The starting design is a 120-residue nanobody modelled against the N-terminal domain-containing type II secretion protein GspE, from an unclassified Planctomycetota bacterium. It sits against the target's helices and a neighbouring loop, using all three CDRs and part of its framework.

Target sequence: MNMRKEPFGRVAVRKGFVTEKEVDEALHFQRQLAQRGEKHKLIGIIMLEMGMLGTTELIDILKEMEVAAAPAASPAGKKA

Starting nanobody: EVQLVESGGGLVQAGGSLRLSCAASGFTGEILIMYWYRQAPGKEREWVAAIFSGGRIDYADSVKGRFTISRDNSKNTVYLQMNSLKPEDTAVYYCNVVESLGGDGFRIYWGQGTQVTVSS

Structure prediction before any mutation:
Amino acid sequence: MNMRKEPFGRVAVRKGFVTEKEVDEALHFQRQLAQRGEKHKLIGIIMLEMGMLGTTELIDILKEMEVAAAPAASPAGKKA
Amino acid sequence: EVQLVESGGGLVQAGGSLRLSCAASGFTGEILIMYWYRQAPGKEREWVAAIFSGGRIDYADSVKGRFTISRDNSKNTVYLQMNSLKPEDTAVYYCNVVESLGGDGFRIYWGQGTQVTVSS
Repeated sequence: MNMRKEPFGRVAVRKGFVTEKEVDEALHFQRQLAQRGEKHKLIGIIMLEMGMLGTTELIDILKEMEVAAAPAASPAGKKA
Repeated sequence: EVQLVESGGGLVQAGGSLRLSCAASGFTGEILIMYWYRQAPGKEREWVAAIFSGGRIDYADSVKGRFTISRDNSKNTVYLQMNSLKPEDTAVYYCNVVESLGGDGFRIYWGQGTQVTVSS
């Protein structure tokens, strides 16, 4: 499994919210969706739906990744 | 061009109500999550309410039963109805949006925030 290439999963494991095994399970489920022709879901949403994460943990990870992405287009935070 | 326009903040007495709005425009991808943070002076940001594209809604324990998040899908607008306001709800409230970029890609946007002040 490509856990080291999955930024959300890497953060979730580092924060102690999930195990590497749970990341692998979520990635497996994501691949199964694709095999069934179903709409792609982000791994963080899959983890939430599988009960591996709560909304608090999900948003905590997004908050950390948001800080890392902060130079991007925040319309209110950037002067045009 | 992506824009998030927040409105509805203000000064209100304890026990009162306010309704916040966040109008999102300029997105080309699917909006996956729309949610509200708040930050009080000297405190860390905390999320208060979230609505997911699949219809899932969740609230922080501190606001359950008092706040209601809703969405107008035709306008990509999310609302936060805040009832039974308490002085501890005083904070800047920020709207956040998670947009799908395809595959596992996503982008997070946030607004400038709107001040809510609850006086005792």

Numbering is sequential along each chain, with no antibody scheme applied. The binder's Tyr35, Tyr37, Trp47, Phe52, Arg56 and Asp58 cover a helical surface that includes the target's Leu48, Thr55 and Ile59. From CDR3, Phe106 and Ile108 rest around the target's Leu62, while Glu30 and Leu32 of CDR1 meet the target loop running from Lys39 to Leu42.

Every structure and every effect on binding here comes from computation, not experiment. Each trial is compared with the baseline, the best design up to that point.

Does F52G weaken the modelled interaction between binder and target?

Prediction: Yes, it weakens it. Phe52 in CDR2 lies against the target's Leu48, Thr55 and Leu58, whereas glycine makes no lasting contact. The pose shifts, and the binder's Tyr37 and Asp104 each lose a contact too. Leaving that largely hydrophobic patch uncovered is the likely cost, and Phe52 stays.

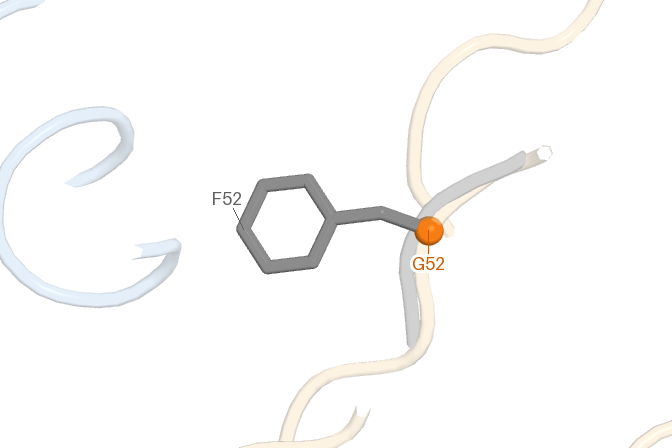
F52G, with the old binder overlaid on the new pose and no target residue near enough to draw; close-ups show old side chains in gray, new ones in orange and target residues in blue. The close-ups each come from a single predicted structure, whose polar contacts are dashed; the description keeps to bonds found in a majority of the models.

Is D104N an upgrade?

Prediction: No, more of a sidegrade. Asp104 in CDR3 hydrogen-bonds to the target's Gln30 and His40 but sits near the negative charge of its Glu6. Asparagine keeps both bonds without the charge. However, the binder moves and its Tyr37 loses the target's Ile59 and Lys63, which may cancel any benefit. The baseline is unchanged.

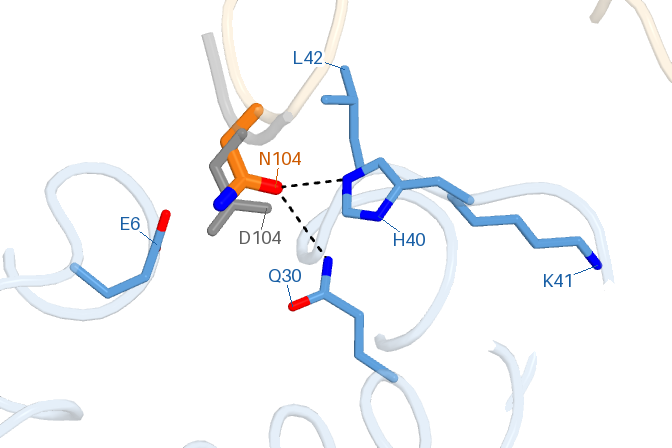
D104N, with the target's Glu6, Gln30 and His40.

If we introduce G105M, does predicted binding go down?

Prediction: No, it holds steady. Gly105 in CDR3 only grazes the target's Leu42, and methionine does no more, so the extra bulk apparently finds nothing to fill. Elsewhere, the binder's Trp110 gains the target's Pro71 while Tyr37 loses the target's Lys63. Glycine remains.

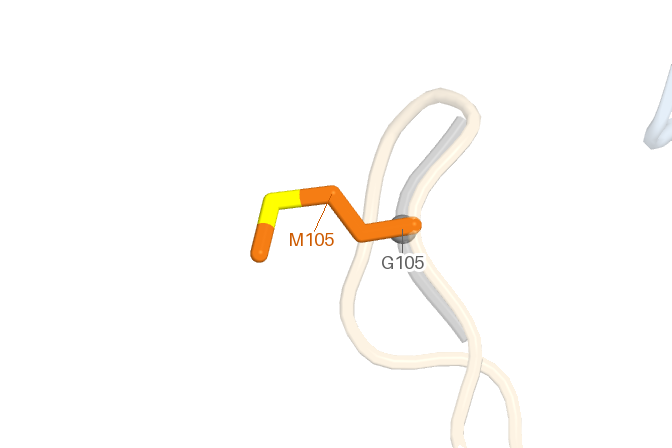
G105M, with no target residue near enough to draw.

Would the R107N variant bind more tightly or more loosely than the baseline?

Prediction: Neither; it binds about as well. This CDR3 position has no consistent contact with the target as either arginine or asparagine, which probably explains the indifference. The pose adjusts and the binder's Trp110 reaches the target's Lys78, but the substitution is not kept.

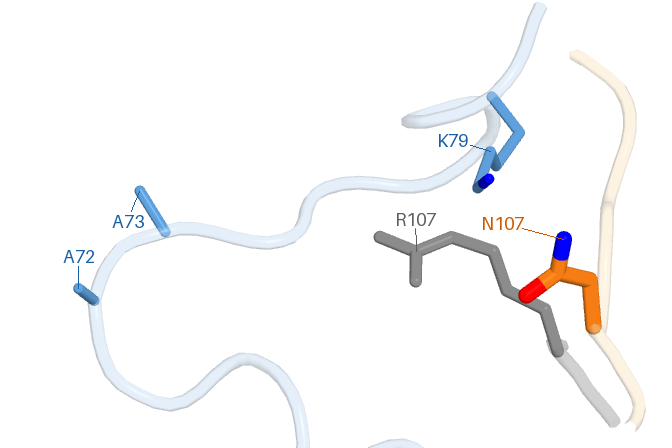
R107N, with the target's Ala72, Ala73 and Lys79.

If we swap in F106S, does the binder hold onto the target any differently?

Prediction: Yes, its hold loosens. Phe106 in CDR3 spans three hydrophobic target residues, Leu42, Leu62 and Met65. Small, polar serine merely brushes Leu42, and the binder shifts. This patch seems to need a large nonpolar partner, so phenylalanine stays.

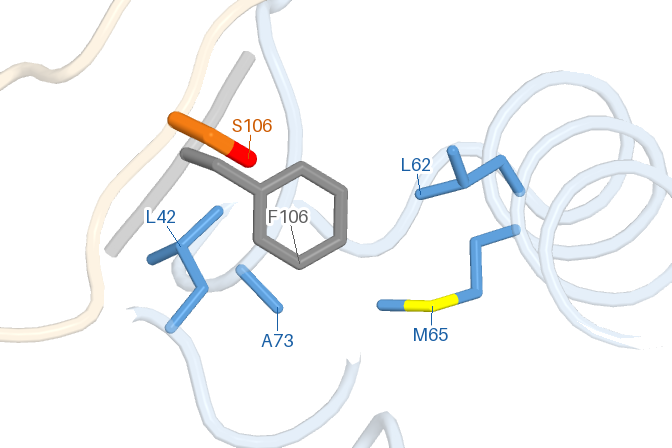
F106S, with the target's Leu42, Leu62 and Met65.

How does D104V affect the computed favourability of binding?

Prediction: It goes down. Valine removes the like-charge pairing and rests against the target's Glu6 in an altered pose, but it cannot make aspartate's hydrogen bonds to the target's Gln30 and His40. Asparagine kept those bonds and broke even, suggesting that they matter in this baseline. Valine is discarded.

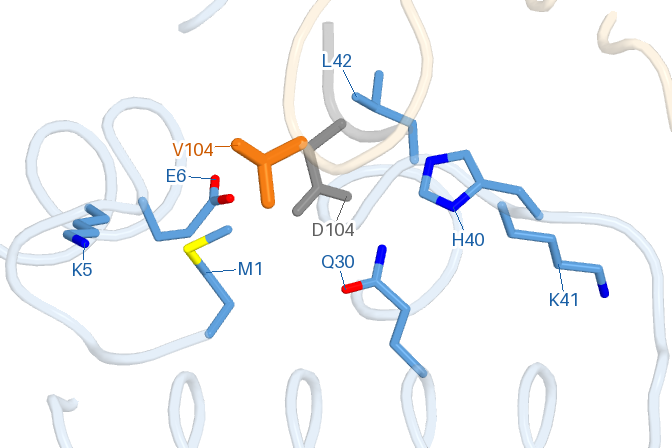
D104V, with the target's Glu6, Gln30 and His40.

Do F52V, R56Y and R107F together weaken the interaction?

Prediction: Yes, greatly, and no reliable pose emerges, so the new contacts are unknown. In the baseline, the binder's Phe52 and Arg56 both cover the target's Leu48, while Arg107 has no regular partner. Shrinking Phe52 is a plausible culprit given the glycine result, but this trial cannot separate the three substitutions. None is kept.

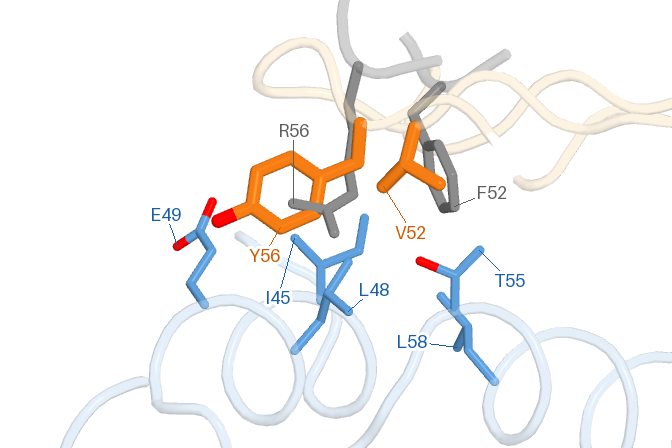
F52V and R56Y, with the target's Ile45, Leu48, Glu49, Thr55 and Leu58.

Is D58I an upgrade?

Prediction: No, a major downgrade, again without a trustworthy pose. Asp58 in CDR2 both touches and hydrogen-bonds to the target's Thr55. Isoleucine has no side-chain oxygen to accept that bond, so it may remove an anchor that positions the binder, although the uncertain structure cannot confirm this. Asp58 stays.

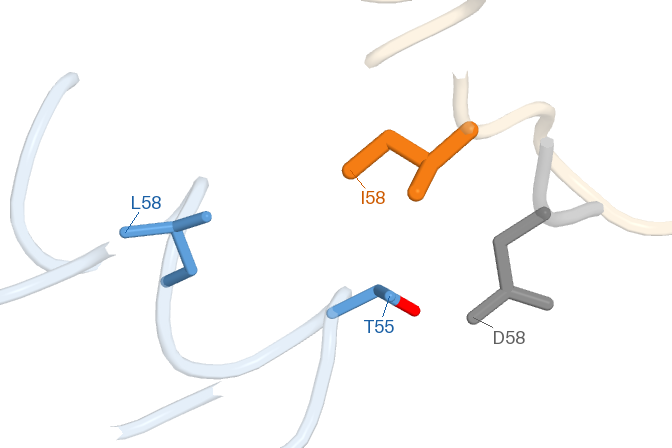
D58I, with the target's Thr55 and Leu58.

If we introduce I108H, does predicted binding go down?

Prediction: No, it holds steady. Despite a shift in pose, histidine sits against the same target residues as Ile108 of CDR3, Leu62 and Glu66. A site that is part hydrophobic and part charged seems to accept either side chain. The baseline keeps isoleucine.

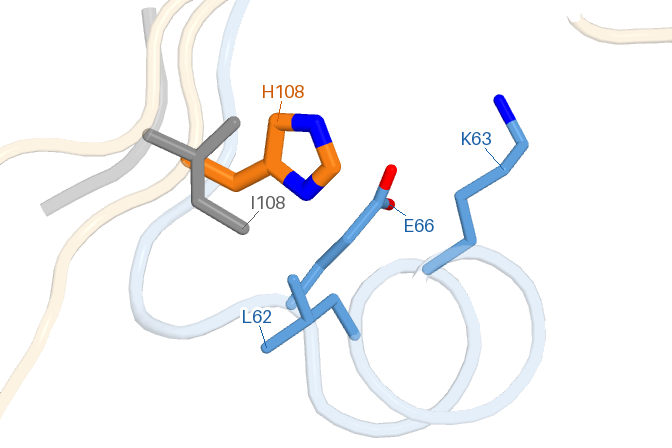
I108H, with the target's Leu62, Lys63 and Glu66.

Would the L32Q variant bind more tightly or more loosely than the baseline?

Prediction: More tightly. Leu32 in CDR1 touches only the target's Leu42. Glutamine lies along the target's Lys41, Leu42 and Ile45 and hydrogen-bonds to the backbone of His40 and Leu42. A loop can leave backbone groups available for bonding, and an amide can use them where leucine cannot, which probably explains the gain.

As the binder resettles, its Ser100 reaches the target's Leu42, Tyr37 loses the target's Lys63, and Asp104 gives up both hydrogen bonds. L32Q joins the baseline.

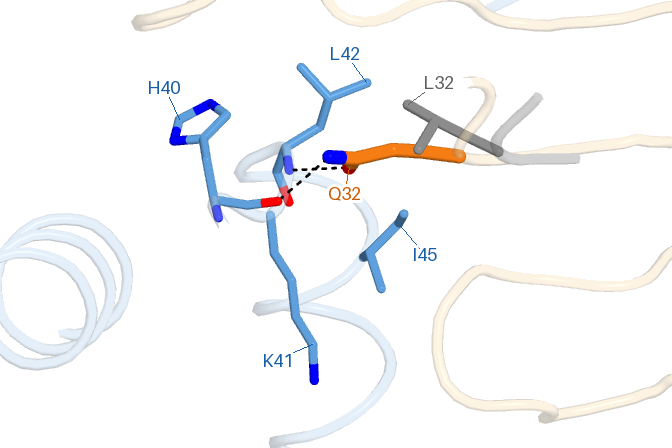
L32Q, with the target's His40, Lys41, Leu42 and Ile45.

If we swap in D58P, does the binder hold on any differently?

Prediction: Yes, it loses much of its hold. Proline still touches the target's Thr55 but lacks aspartate's hydrogen bond. The pose moves, and the binder's Trp47 no longer packs against the target's Thr56. Proline may also strain the backbone, but the missing bond is an explanation it shares with isoleucine. Asp58 is retained.

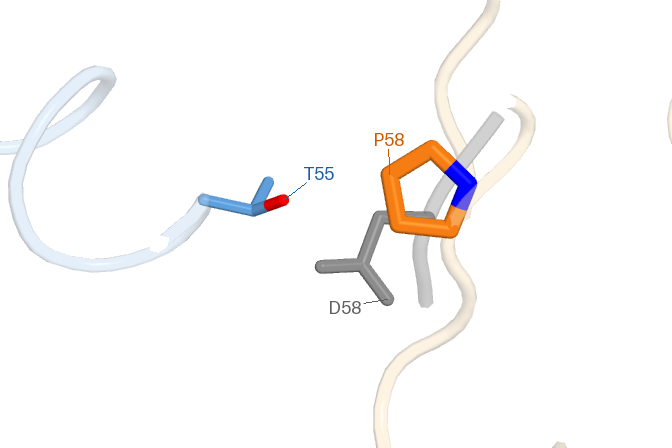
D58P, with the target's Thr55.

How does R56G affect the computed favourability of binding?

Prediction: It goes down. Arg56 in CDR2 leans on the target's Leu48, and glycine leaves no persistent contact. Arginine carries a stretch of hydrocarbon before its charged tip, and that nonpolar cover is probably what the leucine misses. The substitution is dropped.

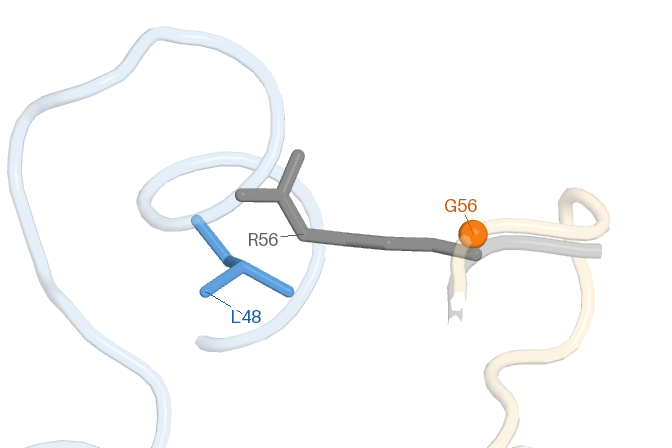
R56G, with the target's Leu48.

Does D104N weaken the interaction now that the baseline carries Gln32?

Prediction: No, the interaction tightens. In this baseline, the binder's Asp104 presses against the target's Glu6, negative beside negative, with no hydrogen bonds to compensate. Asparagine keeps the contact, removes the charge and restores a bond to the target's Gln30. The same substitution made no difference earlier, so its value appears to depend on the pose. It is carried forward.

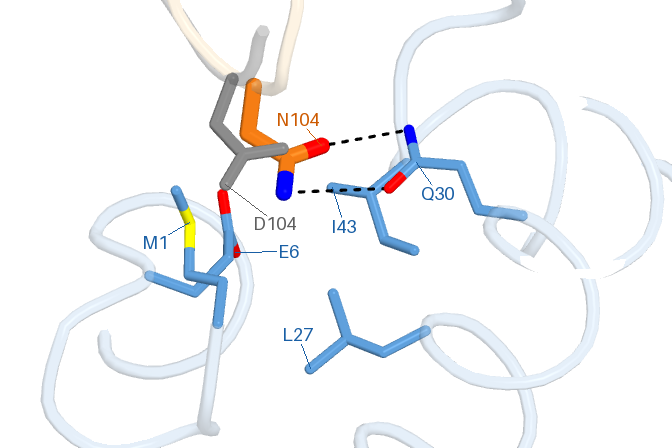
D104N in the Gln32 background, with the target's Glu6, Gln30 and Ile43.

Is the combination of Q32E, F52Y and Y109V an upgrade?

Prediction: No, a downgrade. The binder's Glu32 keeps only a contact with the target's Leu42 and loses both backbone bonds, perhaps because a carboxylate cannot donate hydrogen bonds as an amide does. Tyr52 hydrogen-bonds to the target's Thr55 and keeps Leu48, but trades Leu58 for Ile45. Val109 in CDR3 loses tyrosine's contacts with the target's Ala76 and Gly77.

The binder's Arg45 also ends up near the like-charged Lys63 of the target, while Asn104 gains the target's Ile43. No single substitution can be blamed, and all are set aside.

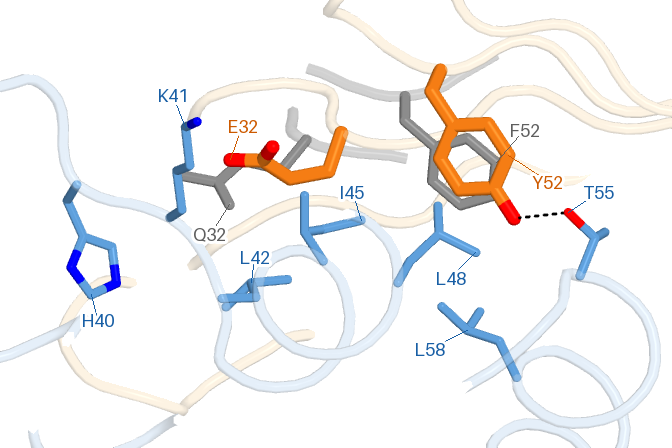
F52Y and Q32E, with the target's His40, Leu42, Ile45, Leu48, Thr55 and Leu58.

If we introduce Y35F, R56I and N104K, does predicted binding go down?

Prediction: No, it goes up. Phe35 in CDR1 keeps tyrosine's contacts with the target's Ile59 and Leu62, nonpolar partners with little use for a hydroxyl. The binder's Ile56 covers the target's Leu48 and also reaches Glu49. Lys104 gives up asparagine's contacts with the target's Glu6 and Gln30 and finds no stable replacement, so there is no salt bridge to credit.

In the shifted pose, new hydrogen bonds link the binder's Gly102 backbone to the target's His40 and the binder's Trp110 to the target's Glu66. Meanwhile Gln32, Tyr37 and Trp47 of the binder each lose an interaction. The gain belongs to the set, and all three substitutions enter the baseline.

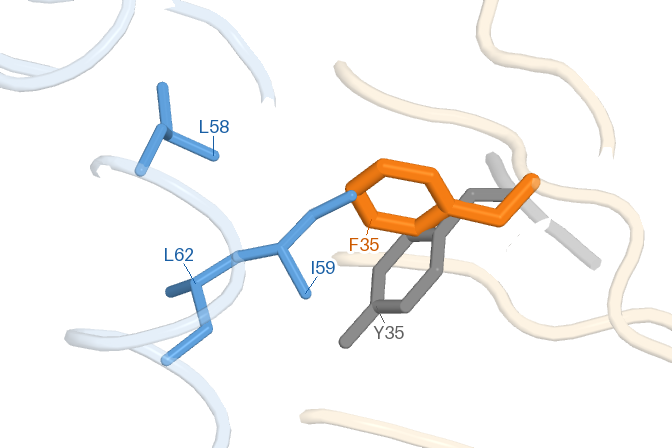
Y35F, with the target's Leu58, Ile59 and Leu62.

Would a variant with D58T, V98M and F106Y bind more tightly or more loosely than the baseline?

Prediction: Far more loosely. The binder's Thr58 touches the target's Thr55 and Ile59 but, despite its hydroxyl, does not reproduce aspartate's hydrogen bond. Met98 in CDR3 packs against the target's Leu42 and Leu62, which valine only skimmed, while Tyr106 keeps Leu42 and Met65 but loses Leu62.

The pose changes too: the binder's Trp47 leaves the target's Thr55 and Thr56 for Lys63, and Phe52 comes off the target's Leu48. This fits the earlier losses on replacing Asp58, though the other substitutions may contribute. The baseline stands.

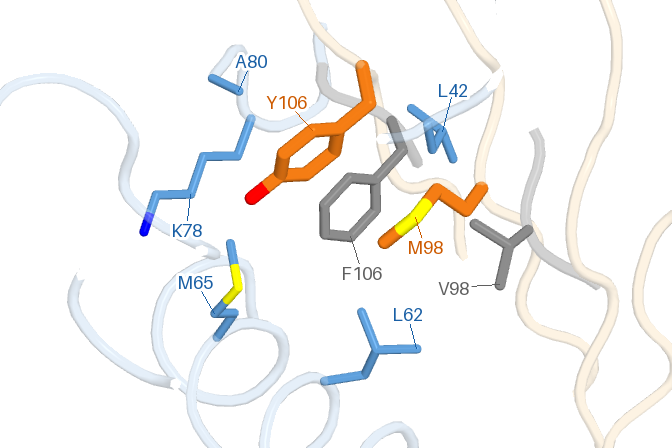
F106Y and V98M, with the target's Leu42, Leu62 and Met65.

The best design overall therefore carries L32Q, Y35F, R56I and lysine in place of the original Asp104. It is predicted to bind far better than the start, with a confidently modelled interface.

Final nanobody: EVQLVESGGGLVQAGGSLRLSCAASGFTGEIQIMFWYRQAPGKEREWVAAIFSGGIIDYADSVKGRFTISRDNSKNTVYLQMNSLKPEDTAVYYCNVVESLGGKGFRIYWGQGTQVTVSS

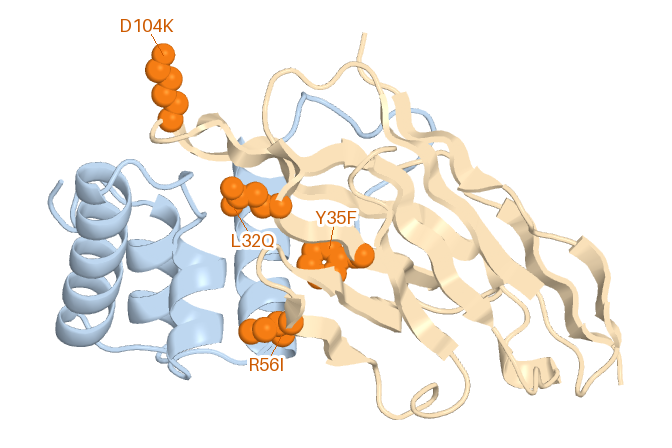
The final complex, with the target in pale blue, the binder in pale orange and side chains that differ from the start as orange spheres.

For this target, the predictions favor broad hydrophobic cover held in place by a few polar contacts. On the binder, that means phenylalanine at 52 over the target's Leu48, Thr55 and Leu58, and at 106 over its Leu42, Leu62 and Met65. Binder position 56 needs enough hydrocarbon to cover the target's Leu48, while Phe35 and Trp47 lie over the target's Ile59. The favored polar anchors are the binder's Asp58, bonded to the target's Thr55, and Gln32, bonded to the target's loop backbone. The best model also has a salt bridge from the binder's Glu30 to the target's Lys39, though no trial tests it.

The predictions argue against very small side chains at binder positions 52, 56 and 106, against replacing Asp58, and against an uncompensated negative charge beside the target's Glu6. Binder positions 105, 107 and 108 tolerate the single substitutions tried, while the best choice at 104 appears to depend on how the rest of the binder sits.